Q: What surface does this minibinder cover on its target, a VWFA domain-containing protein from Rhodobacterales?

Target: MLRRALALIALTATGAQADPCRLALVLGLDVSGSVDGAEYRAQLDGLATALTNPEVQAALLARPGAPVALSVFEWSGPDYQRPVLPWTELTGPRQIADAAEQIARTPRGTAPLSTAVGAAMAHGYSTLAQRPDCGRQVLDLSADGTSNTGPRPRDLPEPRAGMTVNALLVGDAPGLEDWFRTQVIRGPRAFIERADSYEDYGAAMRRKLLREISPMLLGAR

Starting binder: MKTEEEFIEEVFKIFYKYKEKYPNKKLKLKWMKEWLKDEKKLRLDAILYIKDNGKWKPIKKWKEIFK

The two are predicted to dock like this:
Amino acid sequence: MLRRALALIALTATGAQADPCRLALVLGLDVSGSVDGAEYRAQLDGLATALTNPEVQAALLARPGAPVALSVFEWSGPDYQRPVLPWTELTGPRQIADAAEQIARTPRGTAPLSTAVGAAMAHGYSTLAQRPDCGRQVLDLSADGTSNTGPRPRDLPEPRAGMTVNALLVGDAPGLEDWFRTQVIRGPRAFIERADSYEDYGAAMRRKLLREISPMLLGAR
Amino acid sequence: MKTEEEFIEEVFKIFYKYKEKYPNKKLKLKWMKEWLKDEKKLRLDAILYIKDNGKWKPIKKWKEIFK
């Protein structure tokens, strides 16, 4: 007769353990006067497509106990930063699909023509400050032009230590990359990704997201 | 005296006219800001470029001083 003690009673009454967020990712999309209606749509659709890409989804879901949190805003002038996607934890295929759909169906608002990169950075820093629970904080700005108003990026207060600012630059306008490299890019492993045009935005965003989400996959080198 | 916003809007009015005139050409604006210490004024420059034979060529320039 086998004795098996059923004395294992609720010894596992563990308190709810908060799931650590491994990455807080804020994406800022340039909607200034240089971005026309088709280019606006290509930006939003390209981001949505990049999020639902199978490799990006696999990377987003690679650590179930440590999700990626995503927030997306659009920006132009010093006082224009409009939410596109509020903070969303990407915990499964459904959450990713819902986020992508919300991004893709965002209609263009009425935005000033100006380009205030420094104001967009400050807004991104404030947004990231809401997620101190995440192990990494990354701001990523998409842009096709240099700043023409608002605070100068280099004059902004230093962000939280370990916060990274990356860029996705569209086109090859004179001085664009050099300006972003000297004024905007900062923090650990910061980089610039490029798209030749807004038609290439989705593919460039896919590459950029993979690099931002999975630095271990990219950067053992 | 015009504001930064009014100046930027005037530049874009001309930019959009050029886009209509040259719909098959790539056009870009470059912006440069400079603080003029001796005058205690802000200078904003804009350059309109057209891409011709793979190279960006300036075709119009603006300059405005504020404050």

A: Mostly loops. The binder's first helix lies against target Gly33, Ser34 and Leu113, its first strand runs along target Thr146 to Gly150, and its other strands reach target Asp172 and Pro174. All structures and binding outcomes here are computed, with no experimental test.

Q: What does W31F/K33M/K63Q do to the binder?

A: Trp31 makes a backbone hydrogen bond to target Thr146 and rests on Asn148. Lys33 touches target Asn148 and Thr149 and bonds to the Gly150 backbone, while Lys63 has no steady partner. Computed binding goes down. Phe31 keeps both contacts, but Met33 loses the Gly150 bond, which may contribute.

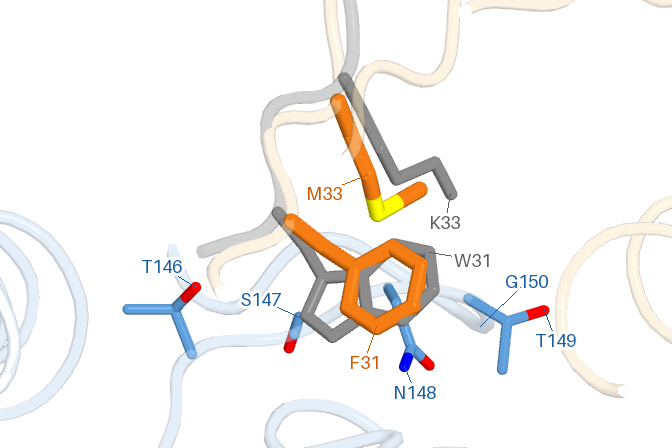
K33M and W31F near target Thr146 to Gly150, with old side chains gray, new ones orange and target residues blue. Each close-up shows one of several predicted models, with close polar atoms joined by dashes; some don't hold up in repeat predictions, and the text doesn't count them.

Q: And F12Y/W31F/D52E?

A: Helical Phe12 sits against target Gly33, Ser34 and Leu113, Trp31 against target Asn148, and Asp52 has no stable contact. This scores below the start. Tyr12 adds a bond to the target's Ser34 backbone, but the Thr146 bond disappears, suggesting a loosened strand.

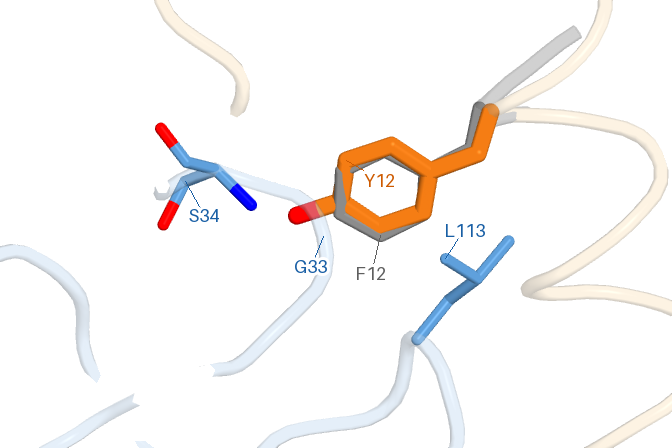
F12Y beside target Gly33, Ser34 and Leu113.

Q: What about K28Y/K33D?

A: On the first strand, Lys28 forms a salt bridge with target Asp144, and Lys33 bonds to target Gly150. The predicted effect is roughly neutral. Tyr28 meets target Ala173 and Pro174, and Asp33 meets target Arg152, perhaps offsetting the lost polar contacts.

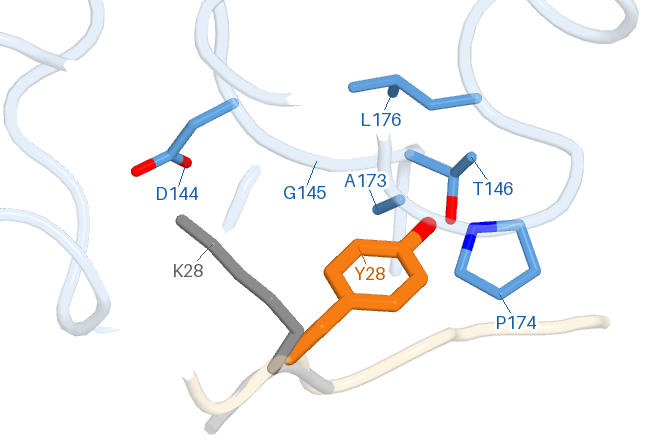
K28Y near target Asp144, Ala173 and Pro174.

Q: How does F12Y/K30M/W31F fare?

A: Alongside the two aromatic contacts, it changes first-strand Lys30, which only grazes target Thr146, Pro174 and Gly175. It scores about level with the start. Met30 nestles against target Gly145, Thr146, Ala173 and Leu176, and Tyr12 bonds to target Ser34. The smaller ring at 31 may cancel those gains.

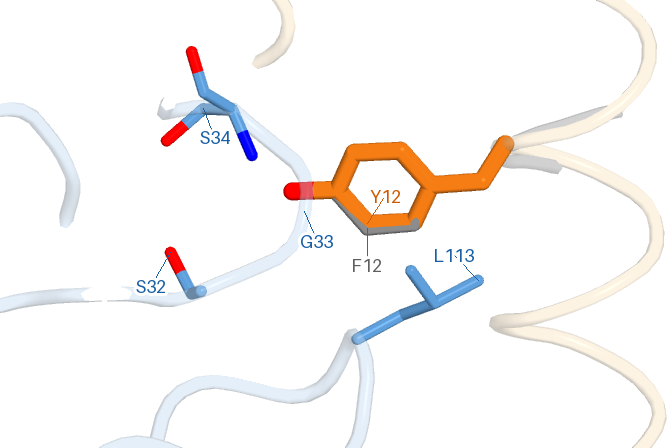
F12Y with target Ser32 to Ser34 and Leu113.

Q: What happens with I8Q/K33H?

A: Helical Ile8 leans on target Ser114 and Asn148, and Lys33 shares that asparagine. The variant is far less likely to bind, by the model. No reliable pose emerges, though a polar glutamine plausibly spoils the isoleucine's packing.

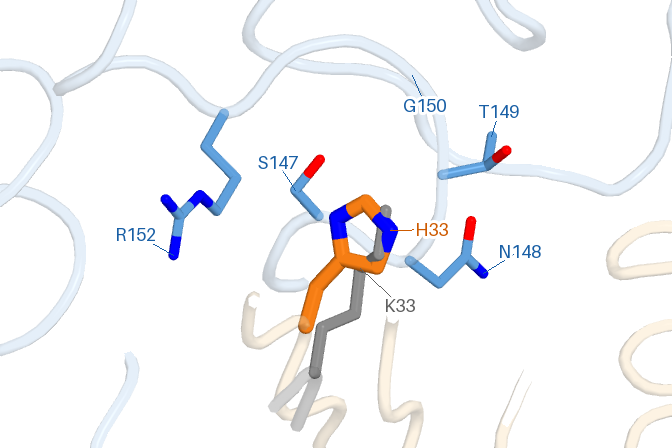
K33H near target Ser147 to Gly150 and Arg152.

Q: And F12N/K28Y?

A: Phe12 covers target Gly33 and Leu113, and Lys28 pairs with target Asp144. Computed binding drops sharply, leaving the placement uncertain. K28Y appears in an earlier neutral variant, so losing the ring at 12 is the likelier cause.

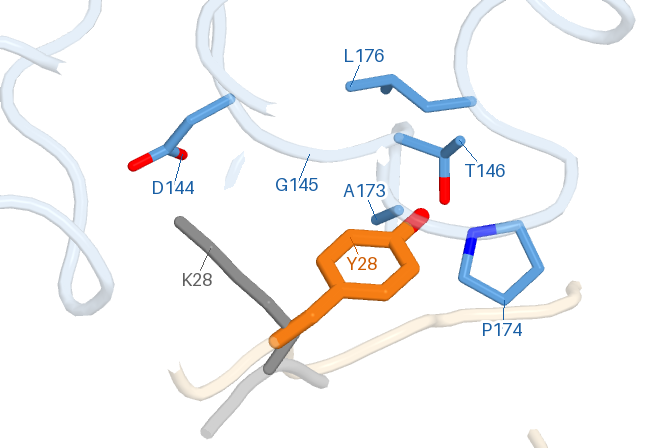
K28Y beside target Asp144, Ala173 and Pro174.

Q: What of W31K/L44S?

A: Trp31 and second-strand Leu44 both press on target Asn148. The predicted effect is strongly negative. The model cannot settle on a complex, perhaps because these hydrophobic side chains support both the interface and the binder's sheet.

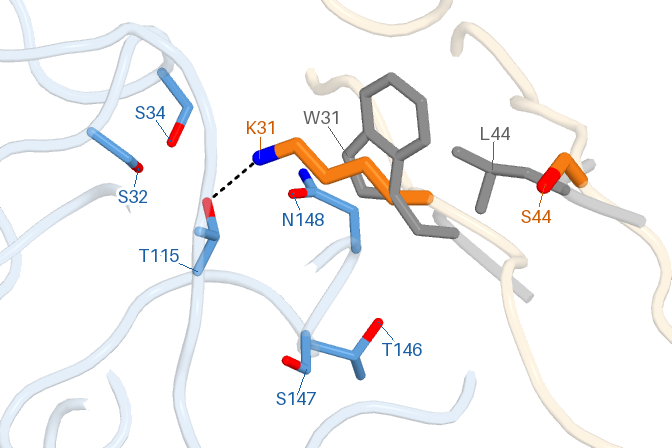
W31K and L44S around target Thr146 to Asn148.

Q: How about F12Y/K30M?

A: Phe12 lies on target Gly33, Ser34 and Leu113, while Lys30 hardly reaches the target. This variant is superior by the score and becomes the incumbent. Tyr12 bonds to the target's Ser34 backbone, and Met30 fits against target Thr146, Ala173 and Leu176, a largely nonpolar patch that should suit it. Either mutation could be responsible. The same pair with W31F only matches the start, which argues for tryptophan at 31.

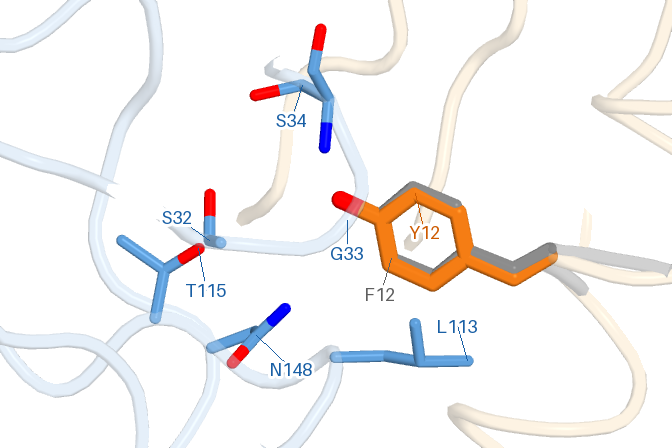
F12Y among target Gly33, Ser34, Leu113 and Thr115.

Q: From that incumbent, what does E9F/Y12H/Y49V do?

A: Glu9 brushes target Leu113, Tyr12 bonds to target Ser34, and second-strand Tyr49 rests on target Pro174. It scores far below the incumbent. Phe9 gains packing on Leu113, but His12 lacks the bond, Val49 loses contact, and Met30 leaves target Thr146 and Leu176. Those losses probably outweigh the gain.

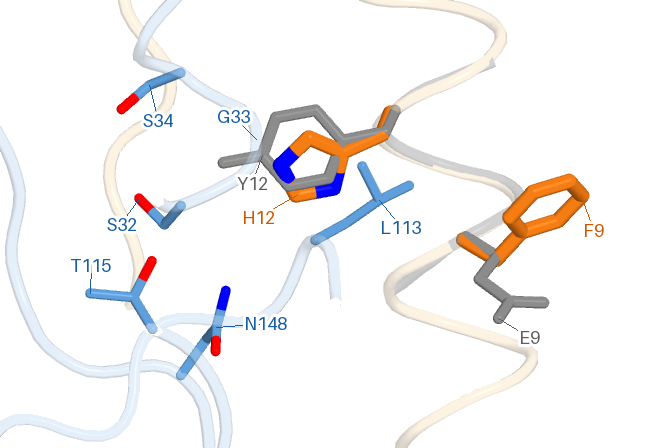
Y12H and E9F near target Gly33, Ser34 and Leu113.

Q: And K28A/W31F/D52E?

A: Lys28 bridges to target Asp144, Trp31 holds target Thr146 and Asn148, and Asp52 lacks a partner. Computed binding falls steeply. With no dependable pose, one can only infer that removing the salt bridge compounds the cost of W31F.

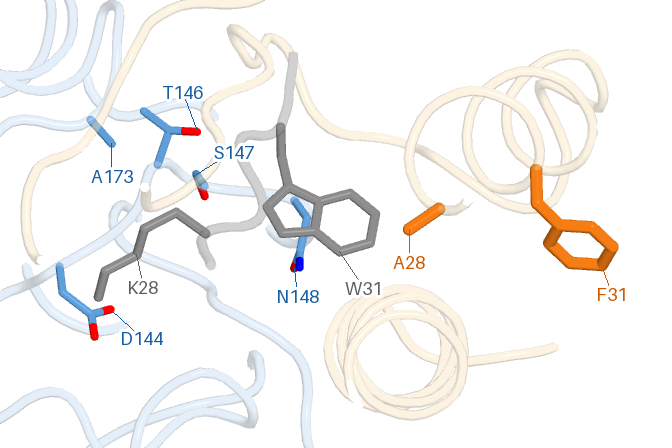
W31F and K28A, laid onto the earlier design's pose, near target Asp144, Thr146 and Asn148.

Q: What about E9F/Y12E?

A: Glu9 skims target Leu113, while Tyr12 covers it and Gly33. The result is far inferior by the score, and its geometry is unresolved. A charged glutamate is probably a poor substitute for a ring against leucine.

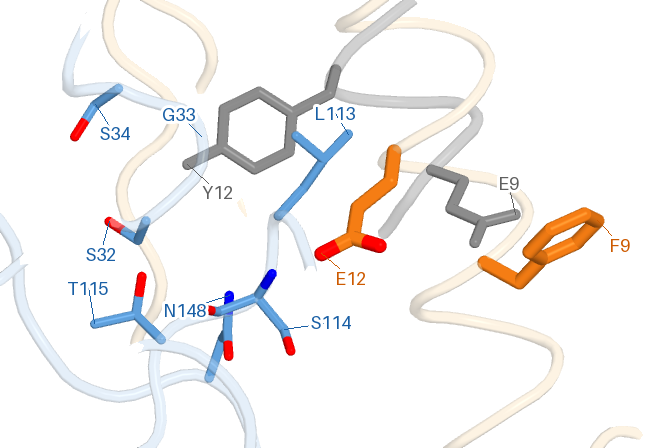
Y12E and E9F by target Gly33, Ser34 and Leu113.

Q: How does F15Y/W31F compare?

A: Helical Phe15 just reaches target Gly33, and Trp31 engages target Thr146 and Asn148. The predicted effect is negative. Tyr15 remains peripheral and Phe31 keeps both partners, so the contacts don't explain it, though it fits the earlier cost of W31F.

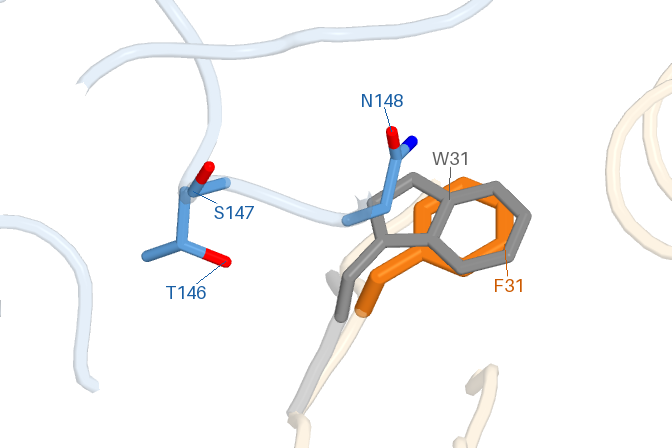
W31F against target Thr146, Ser147 and Asn148.

Q: What does F15I/M30E/K51T do?

A: Phe15 lies at the edge of target Gly33, Met30 sits against target Thr146, Ala173 and Leu176, and second-strand Lys51 forms a salt bridge with target Asp172. The predicted effect is strongly negative, and the model finds no convincing placement. An acid probably fits that largely nonpolar patch poorly, and losing the salt bridge may add to the cost.

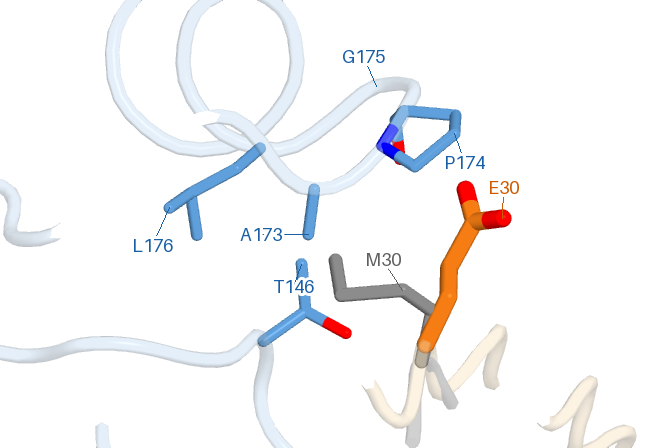
M30E near target Thr146, Ala173 and Leu176.

Q: And F15K/Y16F?

A: Phe15 grazes target Gly33, whose backbone hydrogen-bonds with Tyr16. By the model, this variant is much less likely to bind. Phe16 has no hydroxyl to make that bond, and binder Lys19 loses its salt bridge to target Asp36, suggesting that this end of the helix loosens.

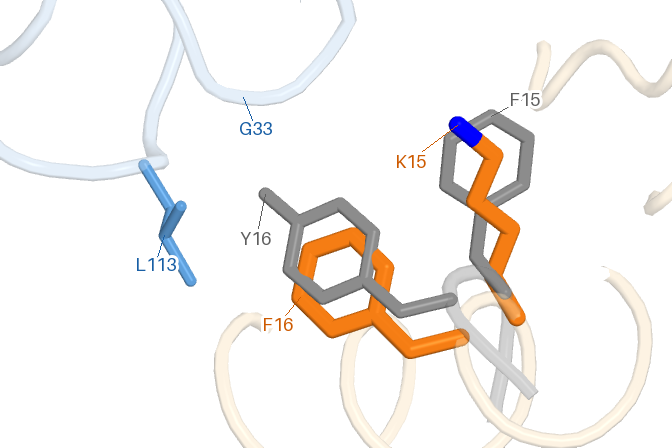
Y16F and F15K near target Gly33 and Leu113.

Q: What comes of E9F/Y16L?

A: Glu9 lightly touches target Leu113, and Tyr16 bonds to target Gly33. Computed binding goes far down. Phe9 reaches Leu113, but Leu16 has no lasting contact, and the bonds from Tyr12 to target Ser34 and Glu4 to target Thr149 vanish. Tyr16 may help position the whole helix.

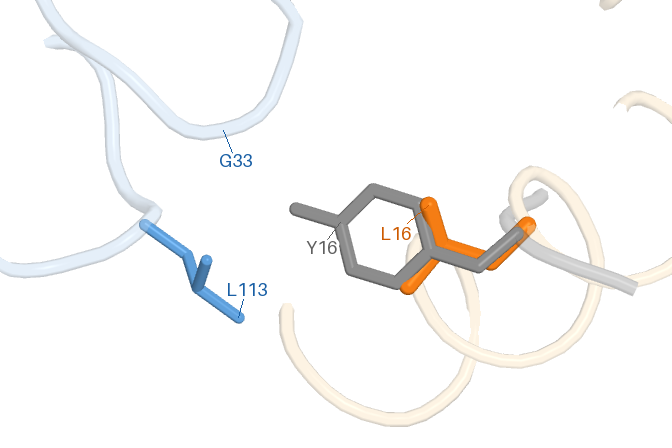
Y16L beside target Gly33 and Leu113.

Q: What about K33S/L44F?

A: In the incumbent, Lys33 and Leu44 both contact target Asn148. The variant scores far below it, without a trustworthy pose. Serine may be too short, or phenylalanine too bulky, to fit around that asparagine.

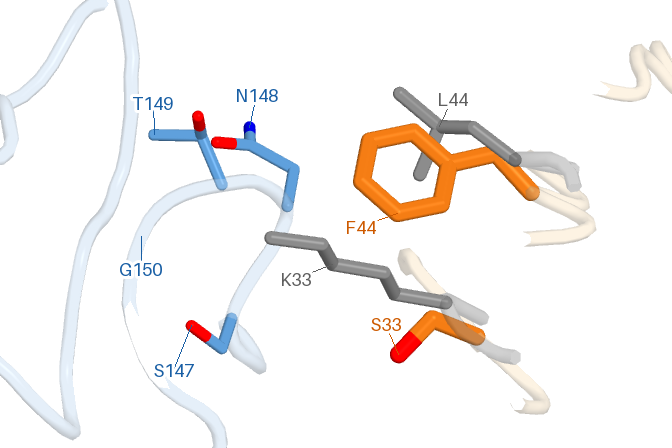
K33S and L44F near target Ser147 to Gly150.

Q: And I8V/Y49W/K51S?

A: Ile8 touches target Ser114 and Asn148, Tyr49 covers target Pro174, and Lys51 pairs with target Asp172. This is inferior by the score. Val8 and Trp49 preserve their packing, so the likelier costs are the missing salt bridge and Glu4's lost bond to target Thr149.

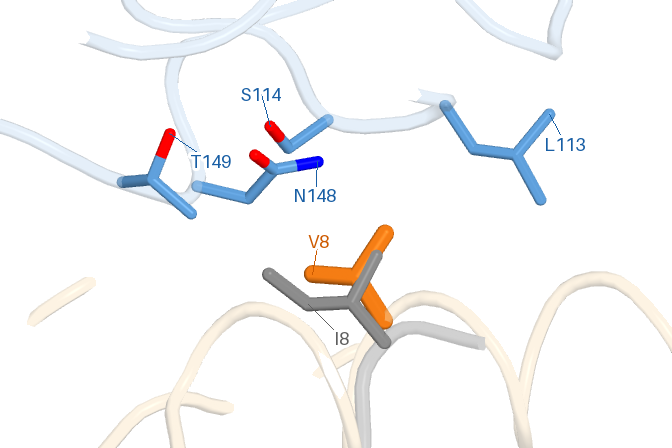
I8V among target Leu113, Ser114 and Asn148.

Q: How does F15Y/K33Q/W35F fare?

A: Phe15 skims target Gly33, Lys33 rests on target Asn148, and first-strand Trp35 has no steady contact. Computed binding goes up, making this the incumbent. Gln33 contacts target Ser147, Asn148, Thr149 and Arg152 and bonds to the Gly150 backbone, while Tyr15 and Phe35 stay marginal. A neutral amide may suit the nearby arginine better than lysine does, though no variant isolates it.

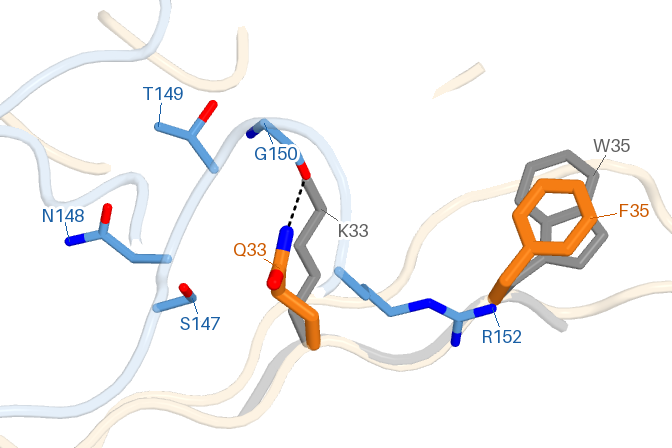
K33Q and W35F near target Ser147 to Gly150 and Arg152.

Q: Which design is best overall?

A: That incumbent, which carries F12Y/F15Y/K30M/K33Q/W35F, scores above the start and has a confidently modeled interface.

Its sequence: MKTEEEFIEEVYKIYYKYKEKYPNKKLKLMWMQEFLKDEKKLRLDAILYIKDNGKWKPIKKWKEIFK

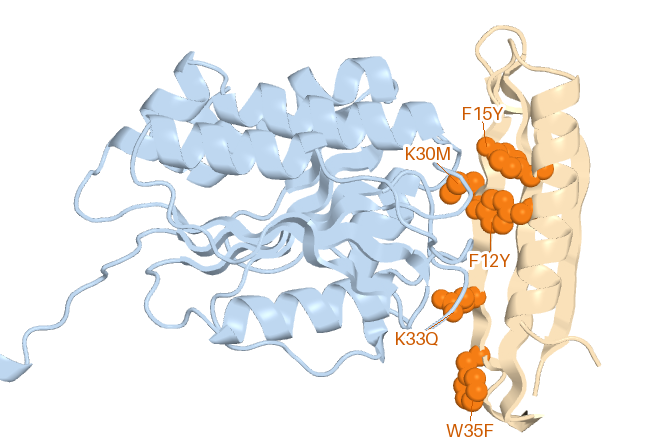
The whole final complex, with the target pale blue, the binder pale orange and side chains that differ from the start as orange spheres.

Q: What does this target want from a binder?

A: On the helix, the predictions favor nonpolar Ile8, with Tyr12 and Tyr16 bonding to the target backbone at Ser34 and Gly33. On the first strand, they favor Met30 against target Ala173 and Leu176, bulky Trp31 joining Leu44 on target Asn148, and neutral, polar Gln33 near target Arg152. Lys28 and Lys51 supply positive charge for target Asp144 and Asp172, while aromatic Tyr49 and the never-varied Trp56 cover target Pro174.

They disfavor shrinking Trp31, putting small polar or charged residues at 12, removing the hydroxyl at 16, and placing an acid at 30. Because the mutations come in groups, most of these single-position preferences remain inferences.